# Designing an antibody against a bacterial YkoF-type protein

The target, from a bacterial thiamin/hydroxymethyl pyrimidine-binding YkoF putative domain-containing protein: MFLTAQVSMYPLRQTHLSPVISKALGIFREHGLEVTAGTMSSLVSGPDEALFAAIKEAFQQTASQGDIVMSLTLSNACPIS

The starting antibody Fv: VH: QVQLQESGPGLVAPSQSLSITCTVSGFSPSYYQDNWVRQPPGKGLEWLGMINLYGQIGYNSALKSRLSISKDNSKSQVFLKMNSLHTDDTARYYCARRELGGKYYWGQGTTVTVSS VL: DIVLTQSPASLSASVGETVTITCRASGNILDILAWYQQKQGKSPQLLVYYADDLADGVPSRFSGSGSGTQYSLKINSLQPDDFGSYYCQHSYSFPRTFGGGTKLEIK

The predicted pose of the binder on its target:
């Protein structure tokens, strides 16, 4: 099943957000997901097994360095046809 | 612990094909990708391609028309094939497994010489 | 393809000095950059991933930094065991690419 997720991440009590976000995006890309980075959030799409595994691993890898919040909006709707 | 070992032909004639097998032992508990990298004598590292646990493949753009990567999960083996060899393809060929969290396991490499 | 340009191509330094190697990307790679050390006759070994995370077992005198298109590897208090070749590599997109390498020699 093809899914699209809107993903936002907020490292808590940290002054530098980019390294946490970049690590998460890298993990999504390594799982073969299509990633479009946006100003407030990122769009991530691909097969559901890869998407859920990548979300889990991105959270685990970034959470090991401090408290974080990850916000997800998931859809199975295709924006084309 | 993950260990990798490359097995290749050693000497191959120009215009022929190269086949290298990477045998992987050990267990990867999460995401991994298996990479092929080569190093010509006295030169730098060149990424050739990868295959991940889902079977997704990426190739070096300049070499894509000559490369094929595949795997056999039942034998824990990854395969590299390169067609239409040139003497410039002489190199040490590595396979390497990348896991998340700063883990990267390299084989010791196998030397392939392309010569008449 | 994203091209990584390393500088310098070679570098001589004495034990105890601090050296910096740079890696410039032809496009933004969002900190998805690794640094490798290769000693002569050996397989490469990972030093740094995601621009500034040290791999397990790597001494703290190694550090990575940078963002966007500009990245650096710093080696403080150079030791005899640190000489060899250093490579940057991005994993932002396909194809993955390596920089051209930096050979670090002891004076």
């Amino acid at each position: 099943m093809f899914l699209t997720a809107q993903v936002s991440m907020y490292p808590l009590r940290q002054t530098h957000l980019s390294p946490v976000i970049s690590k998460a995006l890298g993990i999504f890309r390594e799982h073969g997901l299509e990633v479009t980075a946006g100003t407030m959030s990122s769009l991530v799409s691909g097969p559901d097994e890869a998407l859920f595994a990548a979300i889990k691993e991105a959270f685990q890898q970034t959470a090991s360095q401090g408290d974080i919040v990850m916000s997800l909006t998931l859809s199975n709707a295709c924006p084309i046809s | 612990q993950v260990q990798l070992q490359e097995s290749g032909p050693g000497l191959v004639a120009p215009s022929q094909s190269l086949s290298i097998t990477c045998t992987v032992s050990g267990f990867s508990p999460s995401y991994y990708q298996d990479n092929w990298v080569r190093q010509p004598p006295g030169k730098g590292l060149e990424w050739l391609g990868m295959i991940n646990l889902y079977g997704q493949i990426g190739y070096n753009s300049a070499l894509k028309s000559r490369l094929s990567i595949s795997k056999d999960n039942s034998k824990s083996q990854v395969f590299l094939k390169m067609n239409s060899l040139h003497t410039d393809d002489t190199a040490r060929y590595y396979c390497a497994r990348r896991e998340l969290g700063g883990k990267y396991y390299w084989g010791q490499g196998t030397t392939v010489t392309v010569s008449s | 393809d994203i091209v990584l340009t390393q500088s310098p191509a070679s570098l001589s330094a004495s034990v105890g000095e601090t050296v910096t190697i740079t890696c410039r990307a032809s496009g933004n790679i969002l900190d998805i950059l690794a640094w490798y050390q290769q000693k002569q006759g050996k397989s490469p070994q990972l030093l740094v991933y995601y621009a500034d995370d040290l791999a397990d077992g790597v001494p703290s005198r190694f550090s990575g930094s940078g963002s966007g298109t500009q990245y650096s590897l710093k080696i403080n208090s150079l030791q005899p065991d640190d000489f060899g070749s250093y490579y940057c590599q991005h994993s932002y997109s396909f194809p993955r690419t390596f920089g051209g390498g930096t050979k670090l020699e002891i004076k």

The site lies mainly on two target helices, one carrying Lys23, Arg29 and Glu30, the other Ala50, Glu57 and Gln61. Numbering runs sequentially along each chain. All structures and binding outcomes here come from computation, and none from measurement.

## Heavy-chain Tyr31 to Lys; light-chain Ser91 to His and Tyr92 to Gln

Q: Tyr31 rests on target His31 and hydrogen-bonds to the Glu30 backbone, Ser91 grazes Glu30, and Tyr92 packs and hydrogen-bonds with Arg29. What do these replacements do?

A: The design ranks lower than the start, which remains the working design. No reliable pose emerges, possibly because two aromatic contacts go at once.

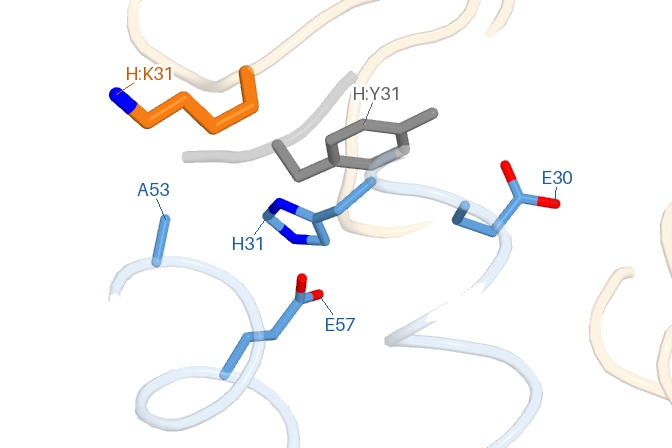
Heavy-chain Tyr31 to Lys near target Glu30 and His31, with the old side chain gray, the new one orange and the target blue. The close-ups each come from a single predicted structure, whose polar contacts are dashed; some don't hold up in repeat predictions, and the text doesn't count them.

## Heavy-chain Tyr54 to Asp; light-chain Asp53 to Glu

Q: Tyr54 lies against target Ala50, and Asp53 forms a salt bridge with Lys23. How does the new pair fare?

A: It is predicted to improve binding and becomes the working design. Asp54 meets target Pro47 and Glu49 and hydrogen-bonds to the Ala50 backbone, despite Asp48 nearby. Glu53 only brushes Lys23. Heavy-chain Tyr31 gains packing on target Glu49, Ala50 and Ala53, so a smaller residue 54 may let that helix settle closer.

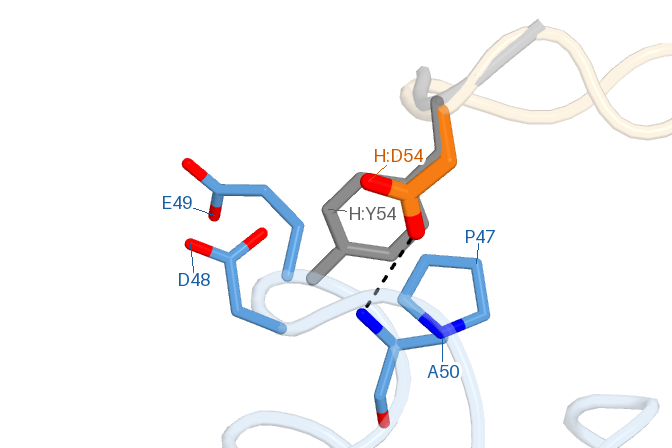
Heavy-chain Tyr54 to Asp, overlaid beside target Pro47, Asp48, Glu49 and Ala50.

## Heavy-chain Gly101 to Asp; light-chain Tyr50 to Gly and Tyr92 to Ile

Q: Gly101 skims target Glu57. Tyr50 packs on Ile27 and Gln61 and hydrogen-bonds to Glu30 and Glu57, while Tyr92 covers Gly26 and Arg29. What follows?

A: The design ranks far worse, with no dependable pose. Losing a ring that bridges both helices is a plausible cause, as is adding an acid beside target Glu57.

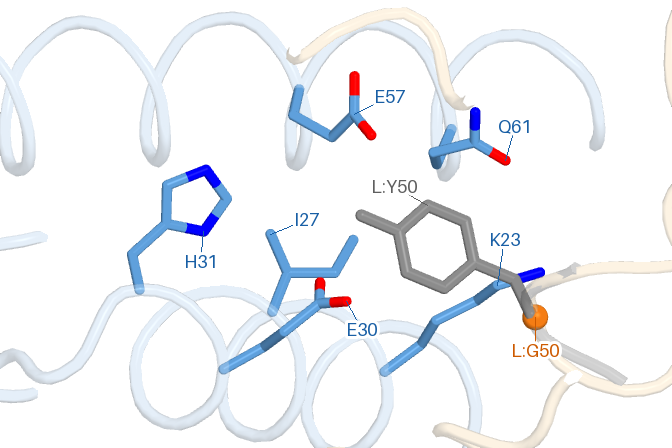
Light-chain Tyr50 to Gly, overlaid near target Ile27, Glu30, Glu57 and Gln61.

## Heavy-chain Leu100 to Ile; light-chain Ile32 to Glu and Tyr49 to Glu

Q: Leu100 leans on target Glu57, Ile32 covers Gly26, Ile27 and Glu30, and framework Tyr49 just reaches Gln61. How does this combination compare?

A: It underperforms badly in silico, and its placement is uncertain. Glu32 would put a charge on a greasy patch beside target Glu30, which may be costly.

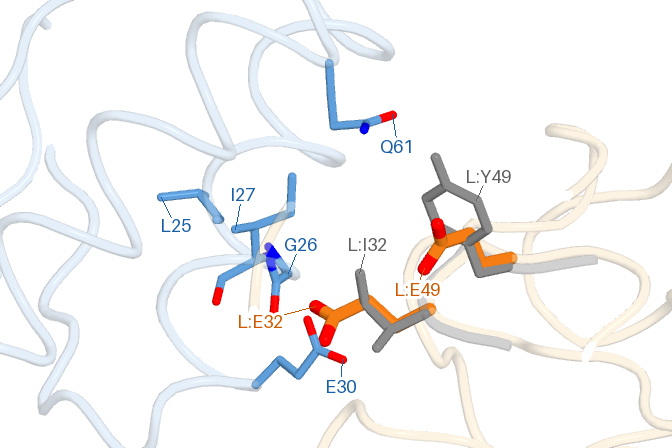
Light-chain Ile32 to Glu and Tyr49 to Glu, overlaid near target Gly26, Ile27, Glu30 and Gln61.

## Heavy-chain Leu100 to Tyr; light-chain Leu30 to Gly and Ser93 to Lys

Q: Leu100 contacts target Glu57, Leu30 sits on Leu25 and Gly26, and Ser93 has no steady partner. Does the ranking move?

A: It is essentially unchanged, and the working design stays. Tyr100 adds packing on target Lys56 and a hydrogen bond to Gln60, while Gly30 and Lys93 make only glancing contact. Gains and losses may cancel.

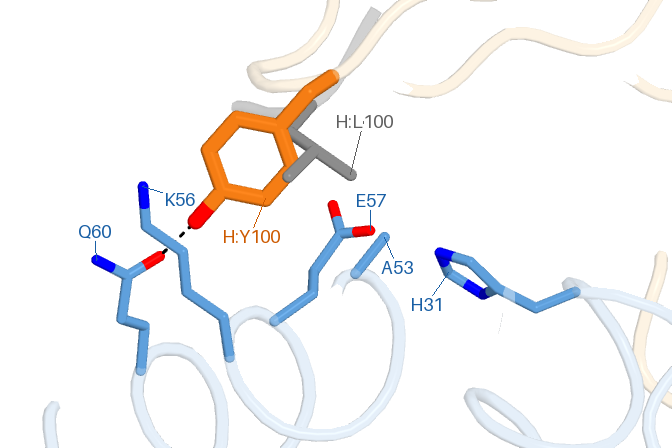
Heavy-chain Leu100 to Tyr near target Lys56, Glu57 and Gln60.

## Heavy-chain Ser30 to Asp and Leu100 to Asp

Q: Ser30 has no stable target contact, and Leu100 packs against Glu57. What do two acids bring?

A: They are expected to enhance affinity, and both enter the working design. Asp30 forms a salt bridge with target Lys56, and Asp100 hydrogen-bonds to His31. Heavy-chain Gln33 and the Gly101 backbone gain hydrogen bonds to the target's Glu30 backbone and Glu57, respectively. Together these seem to outweigh repulsion between Asp100 and Glu57.

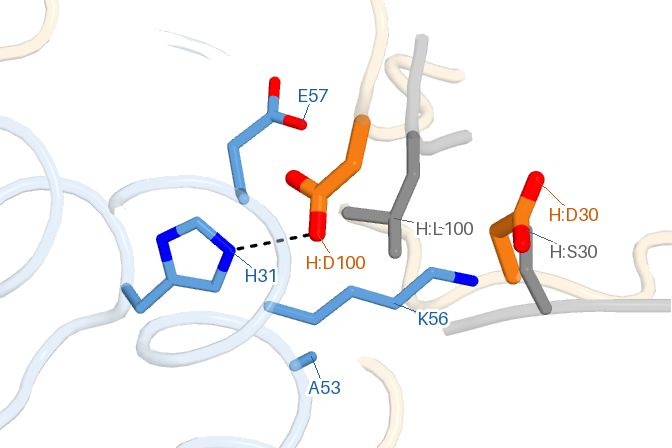
Heavy-chain Ser30 to Asp and Leu100 to Asp near target His31, Lys56 and Glu57.

## Light-chain Leu30 to Ile and Tyr49 to Gly

Q: Leu30 rests on target Ser22, Leu25 and Gly26, while Tyr49 grazes Gln61. What is the effect?

A: The design ranks much lower. Ile30 hardly reaches the helix, Gly49 has no lasting contact, and heavy-chain Asp100 loses its partners, although two salt bridges appear elsewhere. Since an earlier design tolerates Gly30, Tyr49 may matter more, perhaps by supporting neighboring loops.

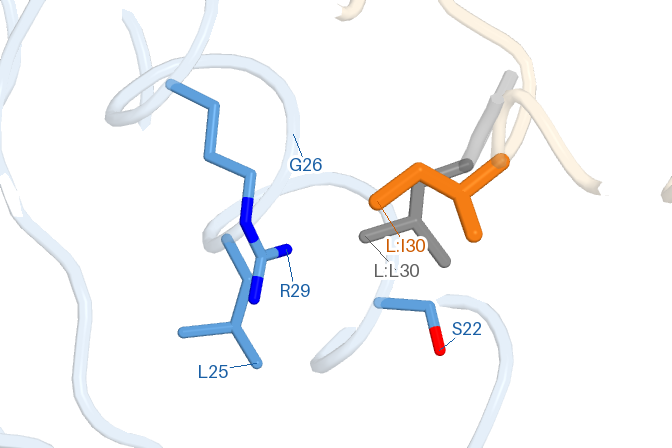
Light-chain Leu30 to Ile near target Ser22, Leu25, Gly26 and Arg29.

## Heavy-chain Asn52 to Ser; light-chain Asp31 to Met and Ser91 to Thr

Q: Asn52 brushes target His31, Asp31 brushes Lys23, and Ser91 packs and hydrogen-bonds with Glu30. Where does this trio land?

A: It outperforms the working design in silico and takes its place. Met31 packs on target Lys23, Thr91 keeps the Glu30 contacts, and Ser52 has no steady partner. Heavy-chain Asp54 loses both its hydrogen bond and its closeness to target Asp48. Extra packing and less repulsion could each contribute.

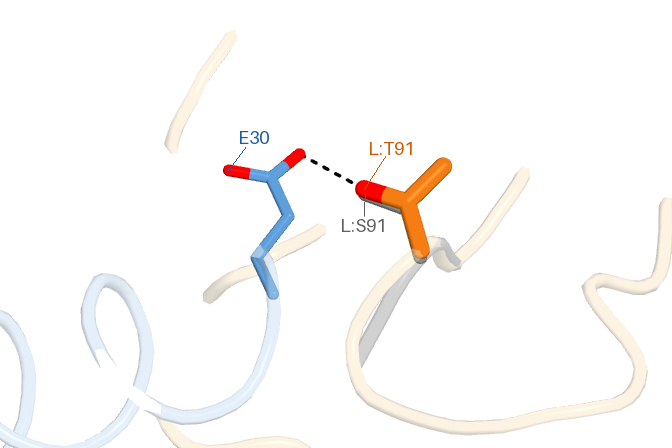
Light-chain Ser91 to Thr beside target Glu30.

## Heavy-chain Gly101 to Ser; light-chain Tyr49 to Glu and Tyr92 to Trp

Q: The Gly101 backbone hydrogen-bonds to target Glu57, Tyr49 skims Gln61, and Tyr92 lies across Gly26 and Arg29. What changes?

A: The replacements are predicted to impair binding sharply. Trp92 retains the packing, but Ser101 and Glu49 lack steady contacts, and light-chain Tyr50 loses its backbone hydrogen bond to target Lys23. That hints at trouble with binder positions 101 or 49.

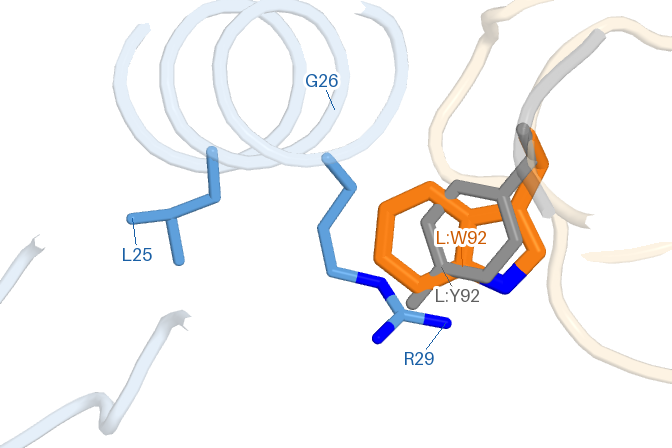
Light-chain Tyr92 to Trp near target Leu25, Gly26 and Arg29.

## Light-chain Leu30 to Lys, Tyr92 to Phe and Arg96 to Gly

Q: Leu30 and Tyr92 both pack around target Gly26, and Arg96 hydrogen-bonds to the Glu30 backbone. How does this design do?

A: It ranks far lower and yields no trustworthy pose. Removing Arg96 may be the harshest change, though its effect is not isolated.

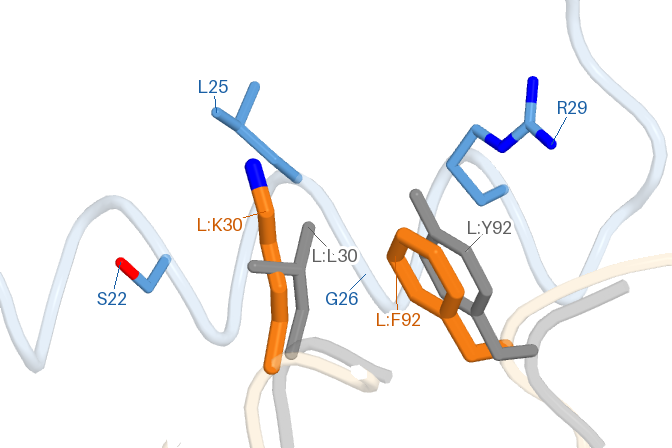
Light-chain Leu30 to Lys and Tyr92 to Phe, overlaid near target Ser22, Leu25, Gly26 and Arg29.

## Light-chain Leu30 to Phe and Tyr50 to Arg

Q: Leu30 covers target Ser22, Leu25 and Gly26, while Tyr50 reaches Lys23, Ile27, Glu30, Glu57 and Gln61. What results?

A: Predicted affinity falls steeply. The antibody docks differently, with Phe30 on target Glu49, Ala50 and Ala53, and Arg50 paired with Glu34. Arginine apparently cannot stand in for the ring between the helices.

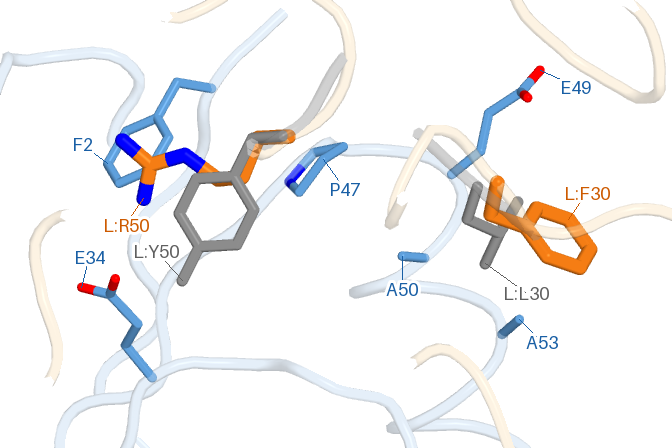
Light-chain Tyr50 to Arg and Leu30 to Phe, overlaid near target Phe2, Glu34, Pro47 and Ala50.

## Heavy-chain Arg98 to Tyr; light-chain Arg96 to Asn

Q: Arg98 forms a salt bridge with target Glu30, and Arg96 bonds to that residue's backbone. What happens with neutral side chains?

A: The design ranks much worse, and no convincing pose is found. Target Glu30 probably needs a positive partner.

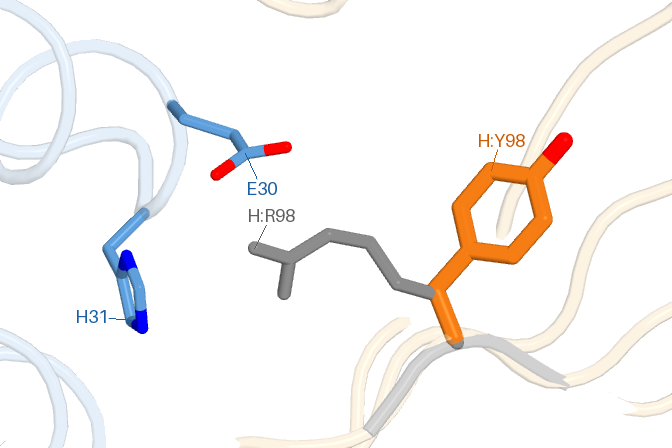
Heavy-chain Arg98 to Tyr, overlaid near target Glu30 and His31.

## Heavy-chain Asp100 to Ile; light-chain Thr91 to Ser

Q: Asp100 hydrogen-bonds to target His31 while sitting against Glu57, and Thr91 bonds to Glu30. How do the replacements compare?

A: They are expected to reduce affinity. Ser91 keeps the Glu30 contacts, and Ile100 packs on target Lys56 and Glu57 but gives up the His31 bond. That bond may be worth more than relief from repulsion.

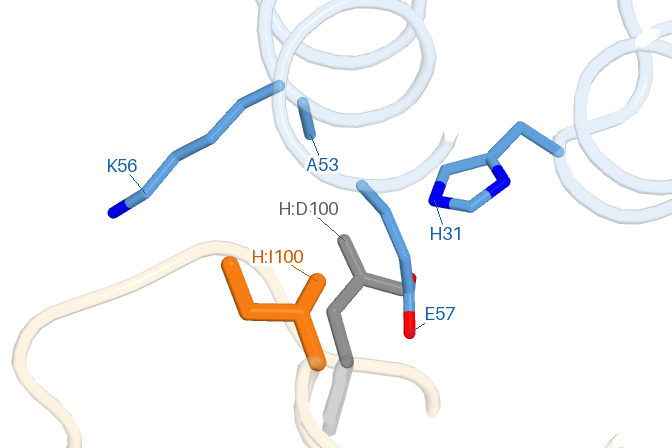
Heavy-chain Asp100 to Ile near target His31, Lys56 and Glu57.

## Light-chain Asp52 to Gln, Thr91 to Ile and Ser93 to Tyr

Q: Asp52 pairs with target Lys23, Thr91 hydrogen-bonds to Glu30, and Ser93 grazes Arg29. What is the outcome?

A: The design underperforms by a wide margin in silico. The pose shifts, leaving Ile91 with faint contact and the other two with nothing steady. Losing both a salt bridge and a hydroxyl could explain it.

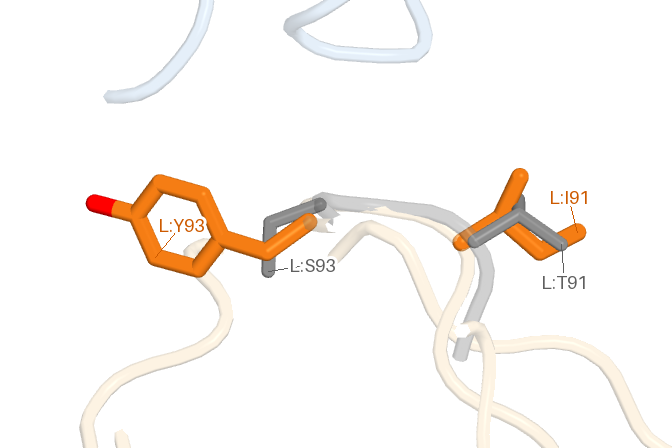
Light-chain Ser93 to Tyr and Thr91 to Ile in overlay, with no target residue near enough to draw.

## Heavy-chain Asp54 to Glu; light-chain Tyr92 to Thr

Q: Asp54 now only skims target Pro47, Glu49 and Ala50, while Tyr92 packs on Gly26 and Arg29. How does this pair rank?

A: Far lower. In a different pose, Glu54 pairs with target Arg29 and Thr92 scarcely meets Glu30 and His31. The missing ring may have helped hold the earlier orientation.

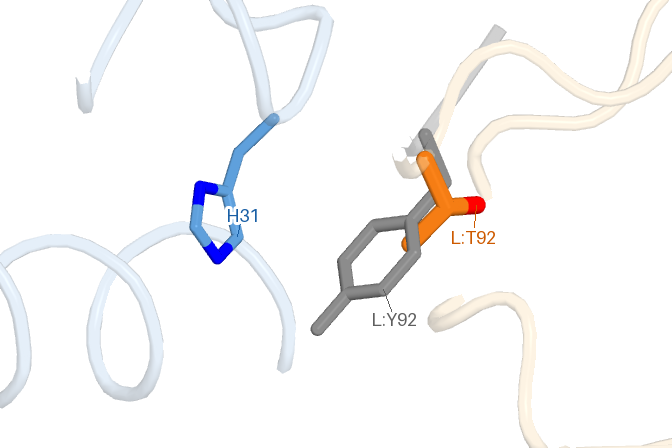
Light-chain Tyr92 to Thr, overlaid near target His31.

## What the predictions favor

The best design carries heavy-chain Asp30, Ser52, Asp54 and Asp100 with light-chain Met31, Glu53 and Thr91. It ranks far above the start, with a confidently predicted interface.

Its sequence: VH: QVQLQESGPGLVAPSQSLSITCTVSGFSPDYYQDNWVRQPPGKGLEWLGMISLDGQIGYNSALKSRLSISKDNSKSQVFLKMNSLHTDDTARYYCARREDGGKYYWGQGTTVTVSS VL: DIVLTQSPASLSASVGETVTITCRASGNILMILAWYQQKQGKSPQLLVYYADELADGVPSRFSGSGSGTQYSLKINSLQPDDFGSYYCQHTYSFPRTFGGGTKLEIK

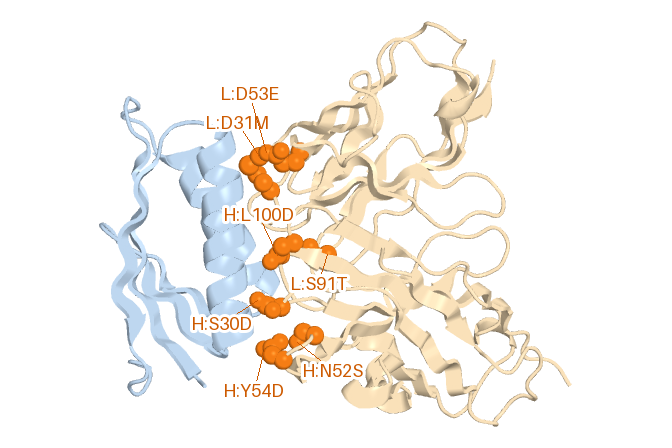
The final complex, with the target pale blue, the binder pale orange and changed side chains as orange spheres.

Because replacements come in groups, preferences at single positions are inferences. The predictions favor surrounding target Glu30 with polar partners: heavy-chain Arg98 for charge, light-chain Tyr50 and a small hydroxyl at light-chain 91 for hydrogen bonds, and heavy-chain Gln33 and light-chain Arg96 for its backbone.

Packing comes from light-chain Tyr50 across both helices, light-chain Ile32 and Tyr92 around target Gly26, and heavy-chain Tyr31 over target Ala50 and Ala53. Target Lys23 suits an acid at light-chain 52 with methionine alongside at 31. Heavy-chain Asp100 serves target His31, and heavy-chain Gly101 offers its backbone to target Glu57.

The predictions argue against removing those arginines or tyrosines, charging light-chain 32, or enlarging heavy-chain Gly101. Even light-chain Tyr49, which hardly meets the target, seems best kept: every design replacing it ranks far lower.